Nanobody substitutions against U-box domain-containing protein 3

The target is U-box domain-containing protein 3 from Mesangiospermae, possibly a single domain of it.

Target sequence: MVDKAVALLANLSTIAEGRLAIAREGGIPLLVEIVESGSRRGKENAASILLQLCLHNSKYCTLVLQEGAVPPLVALSQSGTPRAKEKV

Starting nanobody, numbered sequentially along the chain: EVQLLESGGGLVQPGGSLRLSCAASGRSISDYDMGWFRQAPGKGREFVATISWDGGSAYYGDSVKGRFTISRDNSKNTAYLQMNSLRAEDTAVYYCAAFDLVRGLRTLSADSVYWGQGTQVTVSS

This is the structural model for those sequences.
Amino acid sequence: MVDKAVALLANLSTIAEGRLAIAREGGIPLLVEIVESGSRRGKENAASILLQLCLHNSKYCTLVLQEGAVPPLVALSQSGTPRAKEKV
Amino acid sequence: EVQLLESGGGLVQPGGSLRLSCAASGRSISDYDMGWFRQAPGKGREFVATISWDGGSAYYGDSVKGRFTISRDNSKNTAYLQMNSLRAEDTAVYYCAAFDLVRGLRTLSADSVYWGQGTQVTVSS
């Protein structure tokens, strides 16, 4: 269910009217929550949608930040680093 | 390549205040969101605060809301963390971070975050 909804939002994010609808209808907070606590596939898809918003309008980047996207993205970057941080 | 150097840490009594600075070099911080994270011994790195590239938005961890304020001065290439009403639980190494949001969303990887070396804050009576 969530994966199909995110796939639909991904299709909408390729169109300017779709990006506006996502932002206007509360899609950004939902997508940030999915990046934080979703399935692996859900996190990747939600991040891709947020990326499309940011690439097309810097105002959407500001909204993404306001919804708290940085903490979950930093957490993902730490868990995705196979080096084990023994030397850093 | 941006390099970050934290300063301003030290020993402070409960209820006291401290201001951390994060001086950047190599690149201007005007292109980065800036943040503060902290790590107590034996624990994972905890989010403290982040501020947008233009200074227009700030977001705080629940444990520090109302007590800490993040700010930035792009002309000095520096970010700050004002810490008020300090508690023993705030004792940690505090790390400055520069974050490229677009790169982070694209890669979901460690190369989207630049870290400083950390500065120790100790709150004890």

All structures and changes in binding described here are computed, and none has been confirmed by measurement.

Does predicted binding go down when the nanobody's CDR1 tyrosine 32 is changed to phenylalanine? Yes, it goes down. Tyr32 has no steady contact with the target, yet without its hydroxyl the nanobody cannot be placed with confidence. The contacts do not explain this, and the starting design stays.

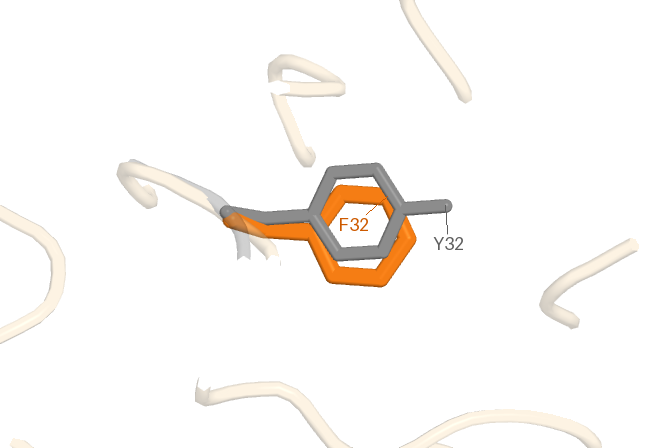
Tyrosine 32 to phenylalanine, overlaid on the earlier pose, with the old side chain gray, the new one orange and no target residue (blue in close-ups) near enough to draw. Only one of the repeated predictions is pictured each time, with dashes for its possible hydrogen bonds; the text goes by what most predictions agree on, which may be fewer bonds.

Is changing arginine 106 to glycine and serine 109 to aspartate, both in CDR3, bad news for predicted binding? Yes, it is bad news. Arg106 rests against the target's Leu51, while Ser109 grazes its Ser77. The variant has no reliable pose and is dropped. Either the lost side chain or the added negative charge could be responsible.

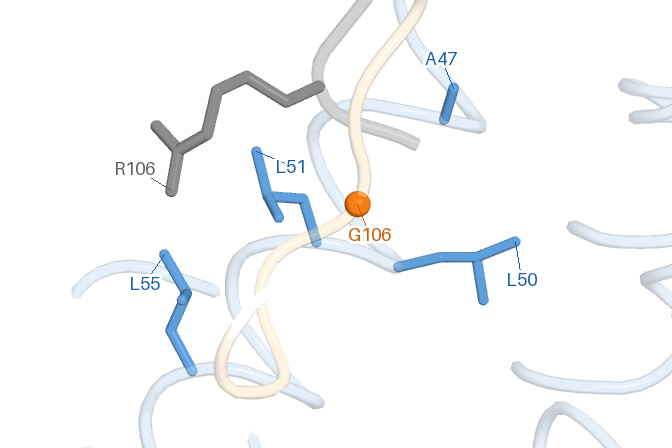
Arginine 106 to glycine, overlaid on the earlier pose, with target Ala47, Leu50, Leu51 and Leu55.

Do leucine 101 to phenylalanine and serine 109 to isoleucine make a weaker binder? Yes, a weaker one is predicted, and its placement is uncertain. Leu101, in CDR3, sits against the target's Val64 and Leu65. Both substitutions add bulk and may crowd the interface, but their effects cannot be separated. Neither is kept.

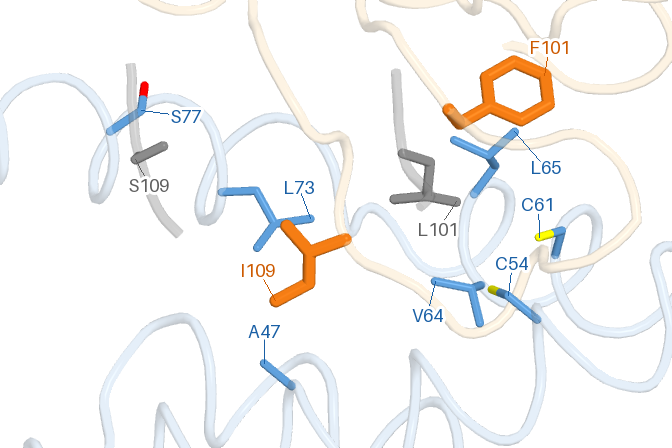
Leucine 101 to phenylalanine and serine 109 to isoleucine, overlaid on the earlier pose, with target Val64, Leu65, Leu73 and Ser77.

Would you expect aspartate 33 to valine and serine 52 to methionine to destabilise the complex? Yes, it is likely destabilised. Asp33 in CDR1 leans on the target's Leu65, which Ser52 in CDR2 only brushes. Hydrophobic side chains might seem better partners for a leucine, but this pair yields no dependable pose and is set aside.

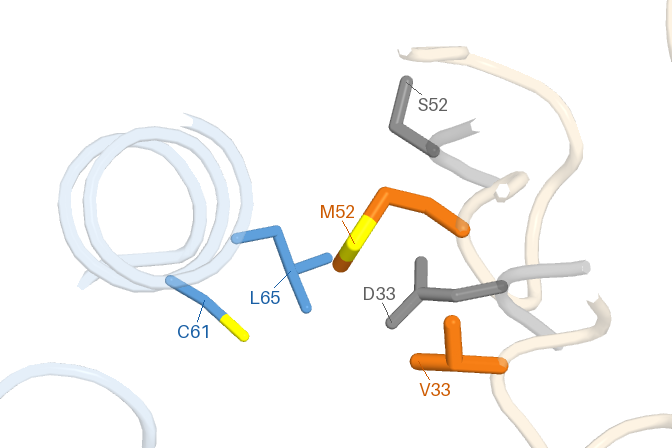
Aspartate 33 to valine and serine 52 to methionine, with target Cys61 and Leu65.

Does glycine 104 to threonine in CDR3 make a better or a worse binder? A better one, by prediction. Gly104 skims the target's Leu73, and Thr104 lightly touches both Leu73 and Ser77. The pose also shifts, bringing the nanobody's Thr50 against target Leu65, Tyr59 against Gln66 and Leu108 against Leu76. The gain may come from this reseating, perhaps because threonine restrains a loop that glycine leaves flexible. This becomes the best design so far.

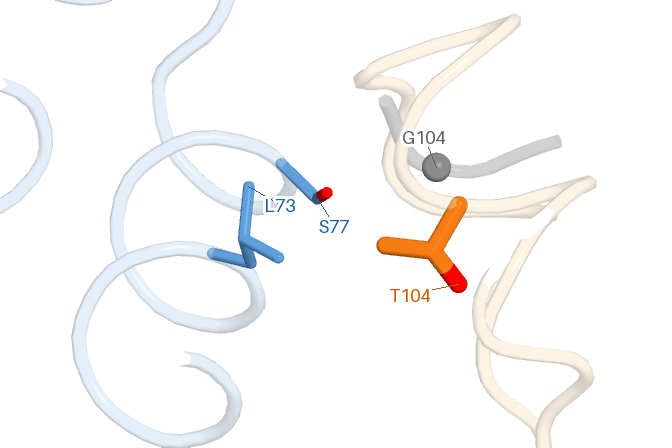
Glycine 104 to threonine, with target Leu73 and Ser77.

With Thr104 in place, does modelled binding fall after phenylalanine 99 to tryptophan and leucine 108 to proline? Yes, it falls sharply, and no trustworthy pose emerges. In CDR3, Phe99 lies against the target's Val70, and Leu108 spans its Glu44, Ala47 and Leu76. Tryptophan needs more room, while proline shortens the side chain and constrains the backbone. Either could upset the fit, and both are discarded.

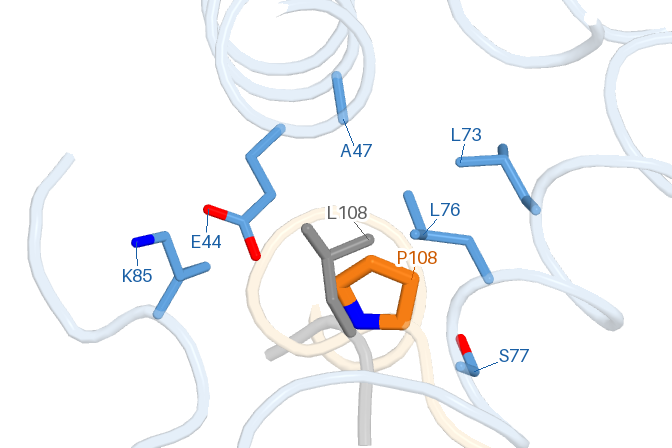
Leucine 108 to proline, overlaid on the earlier pose, with target Glu44, Ala47, Leu73 and Leu76.

Is serine 109 to leucine bad news for binding? Yes, very bad news in the prediction. Ser109 makes only glancing contact with the target's Ser77 and Ala84, and with leucine the pose becomes uncertain. A light contact need not mean spare room: this spot may suit a small polar residue, which would also fit the earlier trials with aspartate and isoleucine. Serine stays.

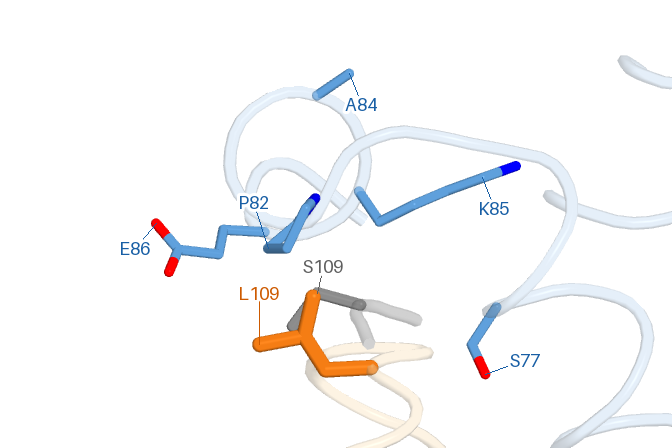
Serine 109 to leucine, with target Ser77, Pro82, Ala84 and Lys85.

Do tyrosine 59 to phenylalanine and phenylalanine 99 to tyrosine weaken the binder? Yes, it is computed to be weaker, with no reliable placement. Tyr59 in CDR2 lies against the target's Gln66 and Gly68, and Phe99 against its Val70. The pair removes a hydroxyl near a polar residue and adds one near a nonpolar residue. Either could be costly, and neither is carried forward.

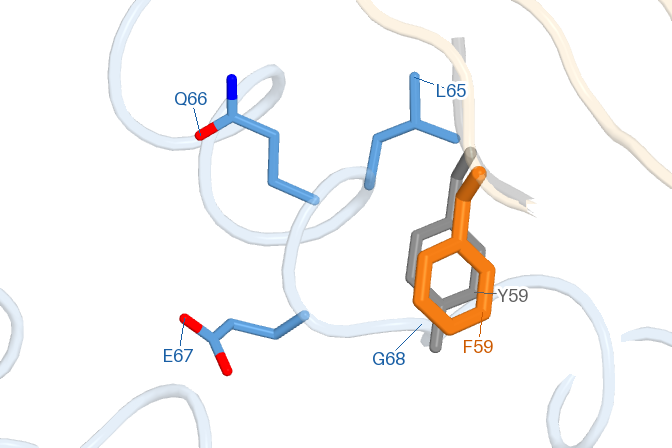
Tyrosine 59 to phenylalanine, with target Leu65, Gln66, Glu67 and Gly68.

Would you expect phenylalanine 99 to glutamate to destabilise the complex? Yes, it is likely to be greatly destabilised, and the pose is in doubt. A charged carboxylate is a poor replacement for the ring that covers the target's hydrophobic Val70. With tryptophan and tyrosine also appearing in poorer variants, the site seems to prefer a nonpolar side chain of phenylalanine's size. Phe99 stays.

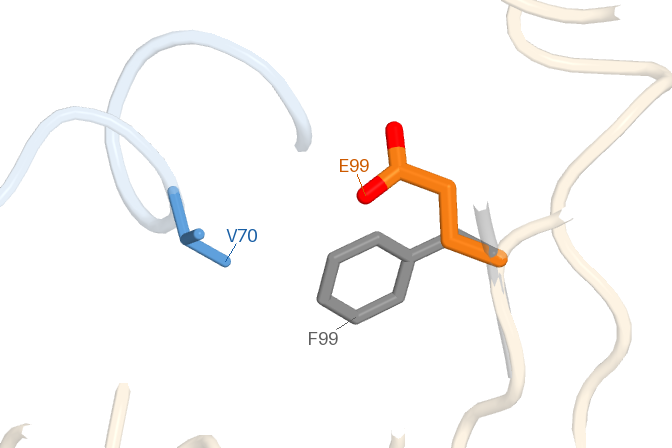
Phenylalanine 99 to glutamate, overlaid on the earlier pose, with target Val70.

Do threonine 107 to glycine and leucine 108 to isoleucine give a better or a worse binder? A much worse one is predicted, with no dependable pose. Thr107 only brushes the target's Ala84, whereas Leu108 fits against its Glu44, Ala47 and Leu76. Glycine may loosen CDR3, or isoleucine, which branches nearer the backbone, may fit badly. The pair is dropped.

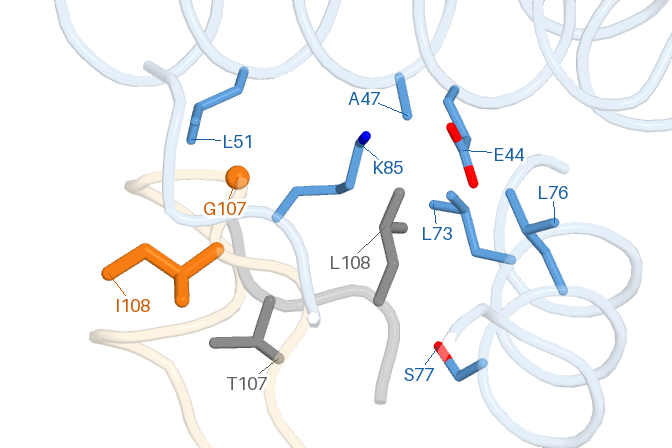
Threonine 107 to glycine and leucine 108 to isoleucine, overlaid on the earlier pose, with target Glu44, Ala47, Leu76 and Ser77.

Does predicted binding go down after serine 57 to leucine and threonine 104 to leucine? No, it goes up greatly. In CDR2, Ser57 grazes the target's Thr62, Leu65 and Gln66, while Leu57 settles against the latter two. Leu104 turns a light touch on target Leu73 into real packing. The nanobody's Leu101 also gains contact with Leu65, though Thr50 loses Leu65 and Tyr59 loses Gln66. Covering more hydrophobic surface plausibly helps, but this trial cannot apportion the credit. Both leucines enter the best design so far.

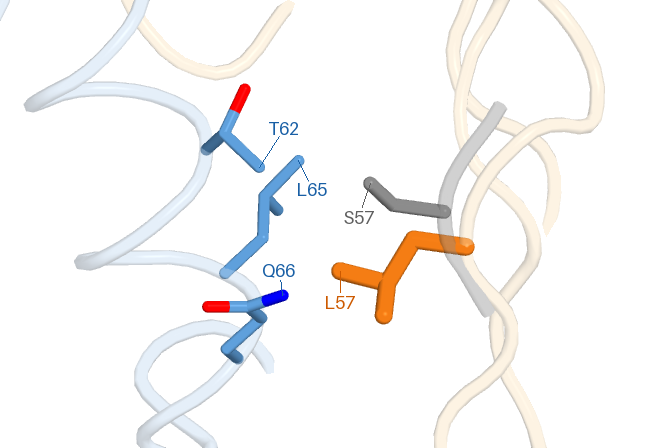
Serine 57 to leucine, with target Thr62, Leu65 and Gln66.

Is leucine 105 to tyrosine in CDR3 bad news for modelled binding? Yes, very bad news. Leu105 nestles among the target's Ala47, Leu50, Leu51 and Leu73, a wholly nonpolar group. Tyrosine's rigid ring and hydroxyl are probably too large and too polar for it, and the variant cannot be placed reliably. Leu105 stays.

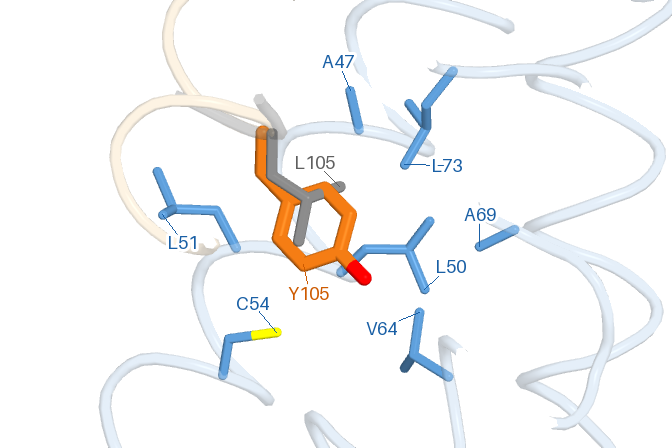
Leucine 105 to tyrosine, with target Ala47, Leu50, Leu51 and Leu73.

Does tryptophan 53 to lysine in CDR2 make a weaker binder? Not weaker, just about equivalent in the prediction. Neither side chain holds a steady contact with the target, which probably explains why such different chemistry matters so little. The best design so far keeps its tryptophan.

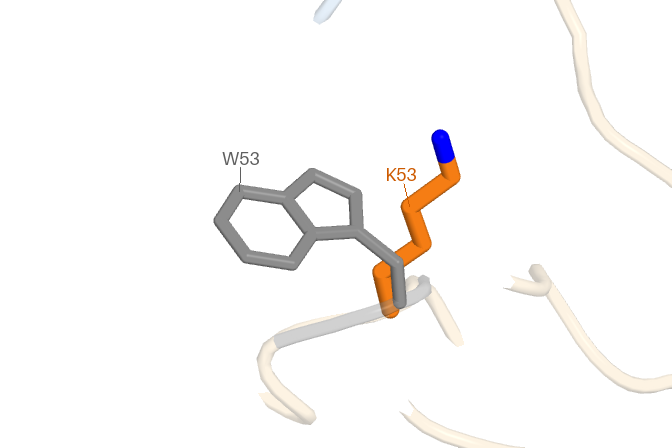
Tryptophan 53 to lysine, with no target residue near enough to draw.

Would you expect leucine 104 to histidine and serine 109 to threonine to destabilise the complex? Yes, it is likely to be severely destabilised, and its pose is uncertain. Histidine puts a polar ring where leucine meets the target's Leu73, and threonine adds a methyl group where serine brushes its Ser77. Either or both could be at fault, so neither is kept.

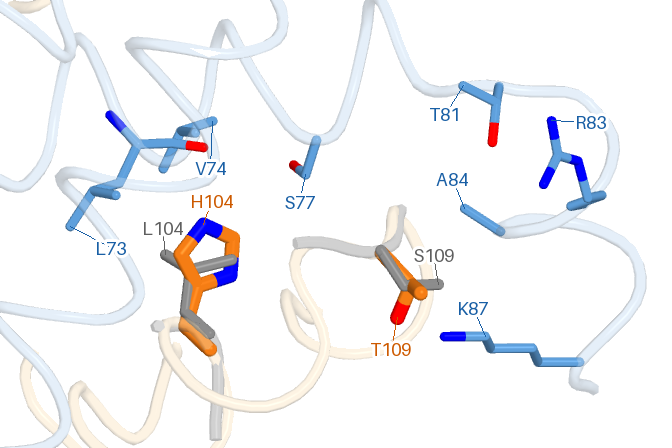
Leucine 104 to histidine and serine 109 to threonine, with target Leu73, Val74, Ser77 and Ala84.

Does serine 109 to glycine give a better or a worse binder? A worse one, by prediction. Glycine still grazes the target's Ser77, so the contacts do not account for the loss. Since larger residues here also appear only in poorer variants, serine may offer the right size while helping to hold the loop's shape. It stays.

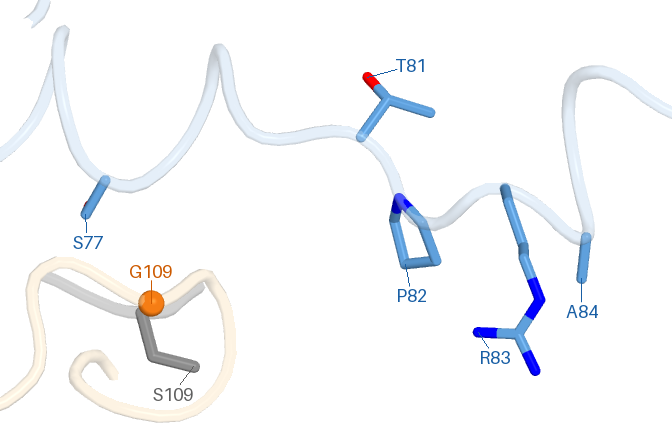
Serine 109 to glycine, with target Ser77, Thr81, Pro82 and Ala84.

Does computed binding go down after tryptophan 53 to lysine and leucine 57 back to serine? No, it goes up instead. Position 53 still has no steady contact. Ser57 gives up leucine's packing against the target's Leu65 but stays against Gln66 and forms a hydrogen bond to it, while the nanobody's Thr50 regains Leu65. Because Lys53 alone changes little, the serine is the likelier source of the gain. That also suggests Leu104 drove the earlier improvement from the two leucines. Both substitutions are kept.

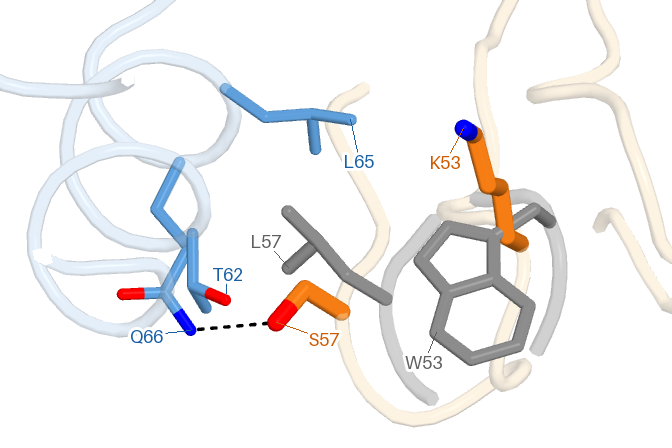
Leucine 57 to serine and tryptophan 53 to lysine, with target Thr62, Leu65 and Gln66.

This is the best design overall: EVQLLESGGGLVQPGGSLRLSCAASGRSISDYDMGWFRQAPGKGREFVATISKDGGSAYYGDSVKGRFTISRDNSKNTAYLQMNSLRAEDTAVYYCAAFDLVRLLRTLSADSVYWGQGTQVTVSS

It differs from the start only by tryptophan 53 to lysine and glycine 104 to leucine, and it is predicted to bind far better, with a confidently modelled interface.

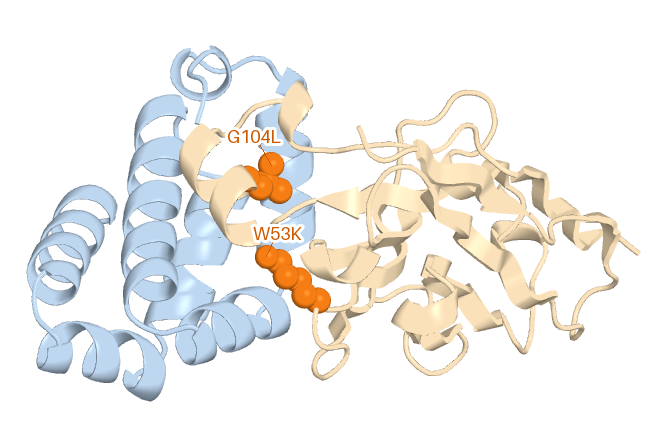
The final complex, with the target pale blue, the nanobody pale orange and the side chains that differ from the start as orange spheres.

What does this target want from a binder? The predictions favor close-fitting hydrophobic side chains against its helices, mostly from CDR3. Leu105 sits among target Ala47, Leu50, Leu51 and Leu73, with Leu104 also on Leu73. Leu108 meets Glu44, Ala47 and Leu76, Leu101 meets Cys61, Val64 and Leu65, and Phe99 covers Val70. Arg106 rests on Leu51, and the backbone of Ala110 hydrogen-bonds to that of target Ser77. The framework aromatics, never varied here, add Phe37 and Trp115 on target Val74 and Phe47 on Pro71.

In CDR2, the predictions favor a small hydrogen-bonding serine at 57 beside target Gln66, with Thr50 on Leu65 and Val70 and Tyr59 on Gly68 and Pro71. Position 53 tolerates tryptophan or lysine, whereas Tyr32 and Ser109 are best left alone despite making little or no contact. The clearest things to avoid are a negative charge at 99, a bulky polar ring at 105, and either leucine or glycine in place of the serine at 109.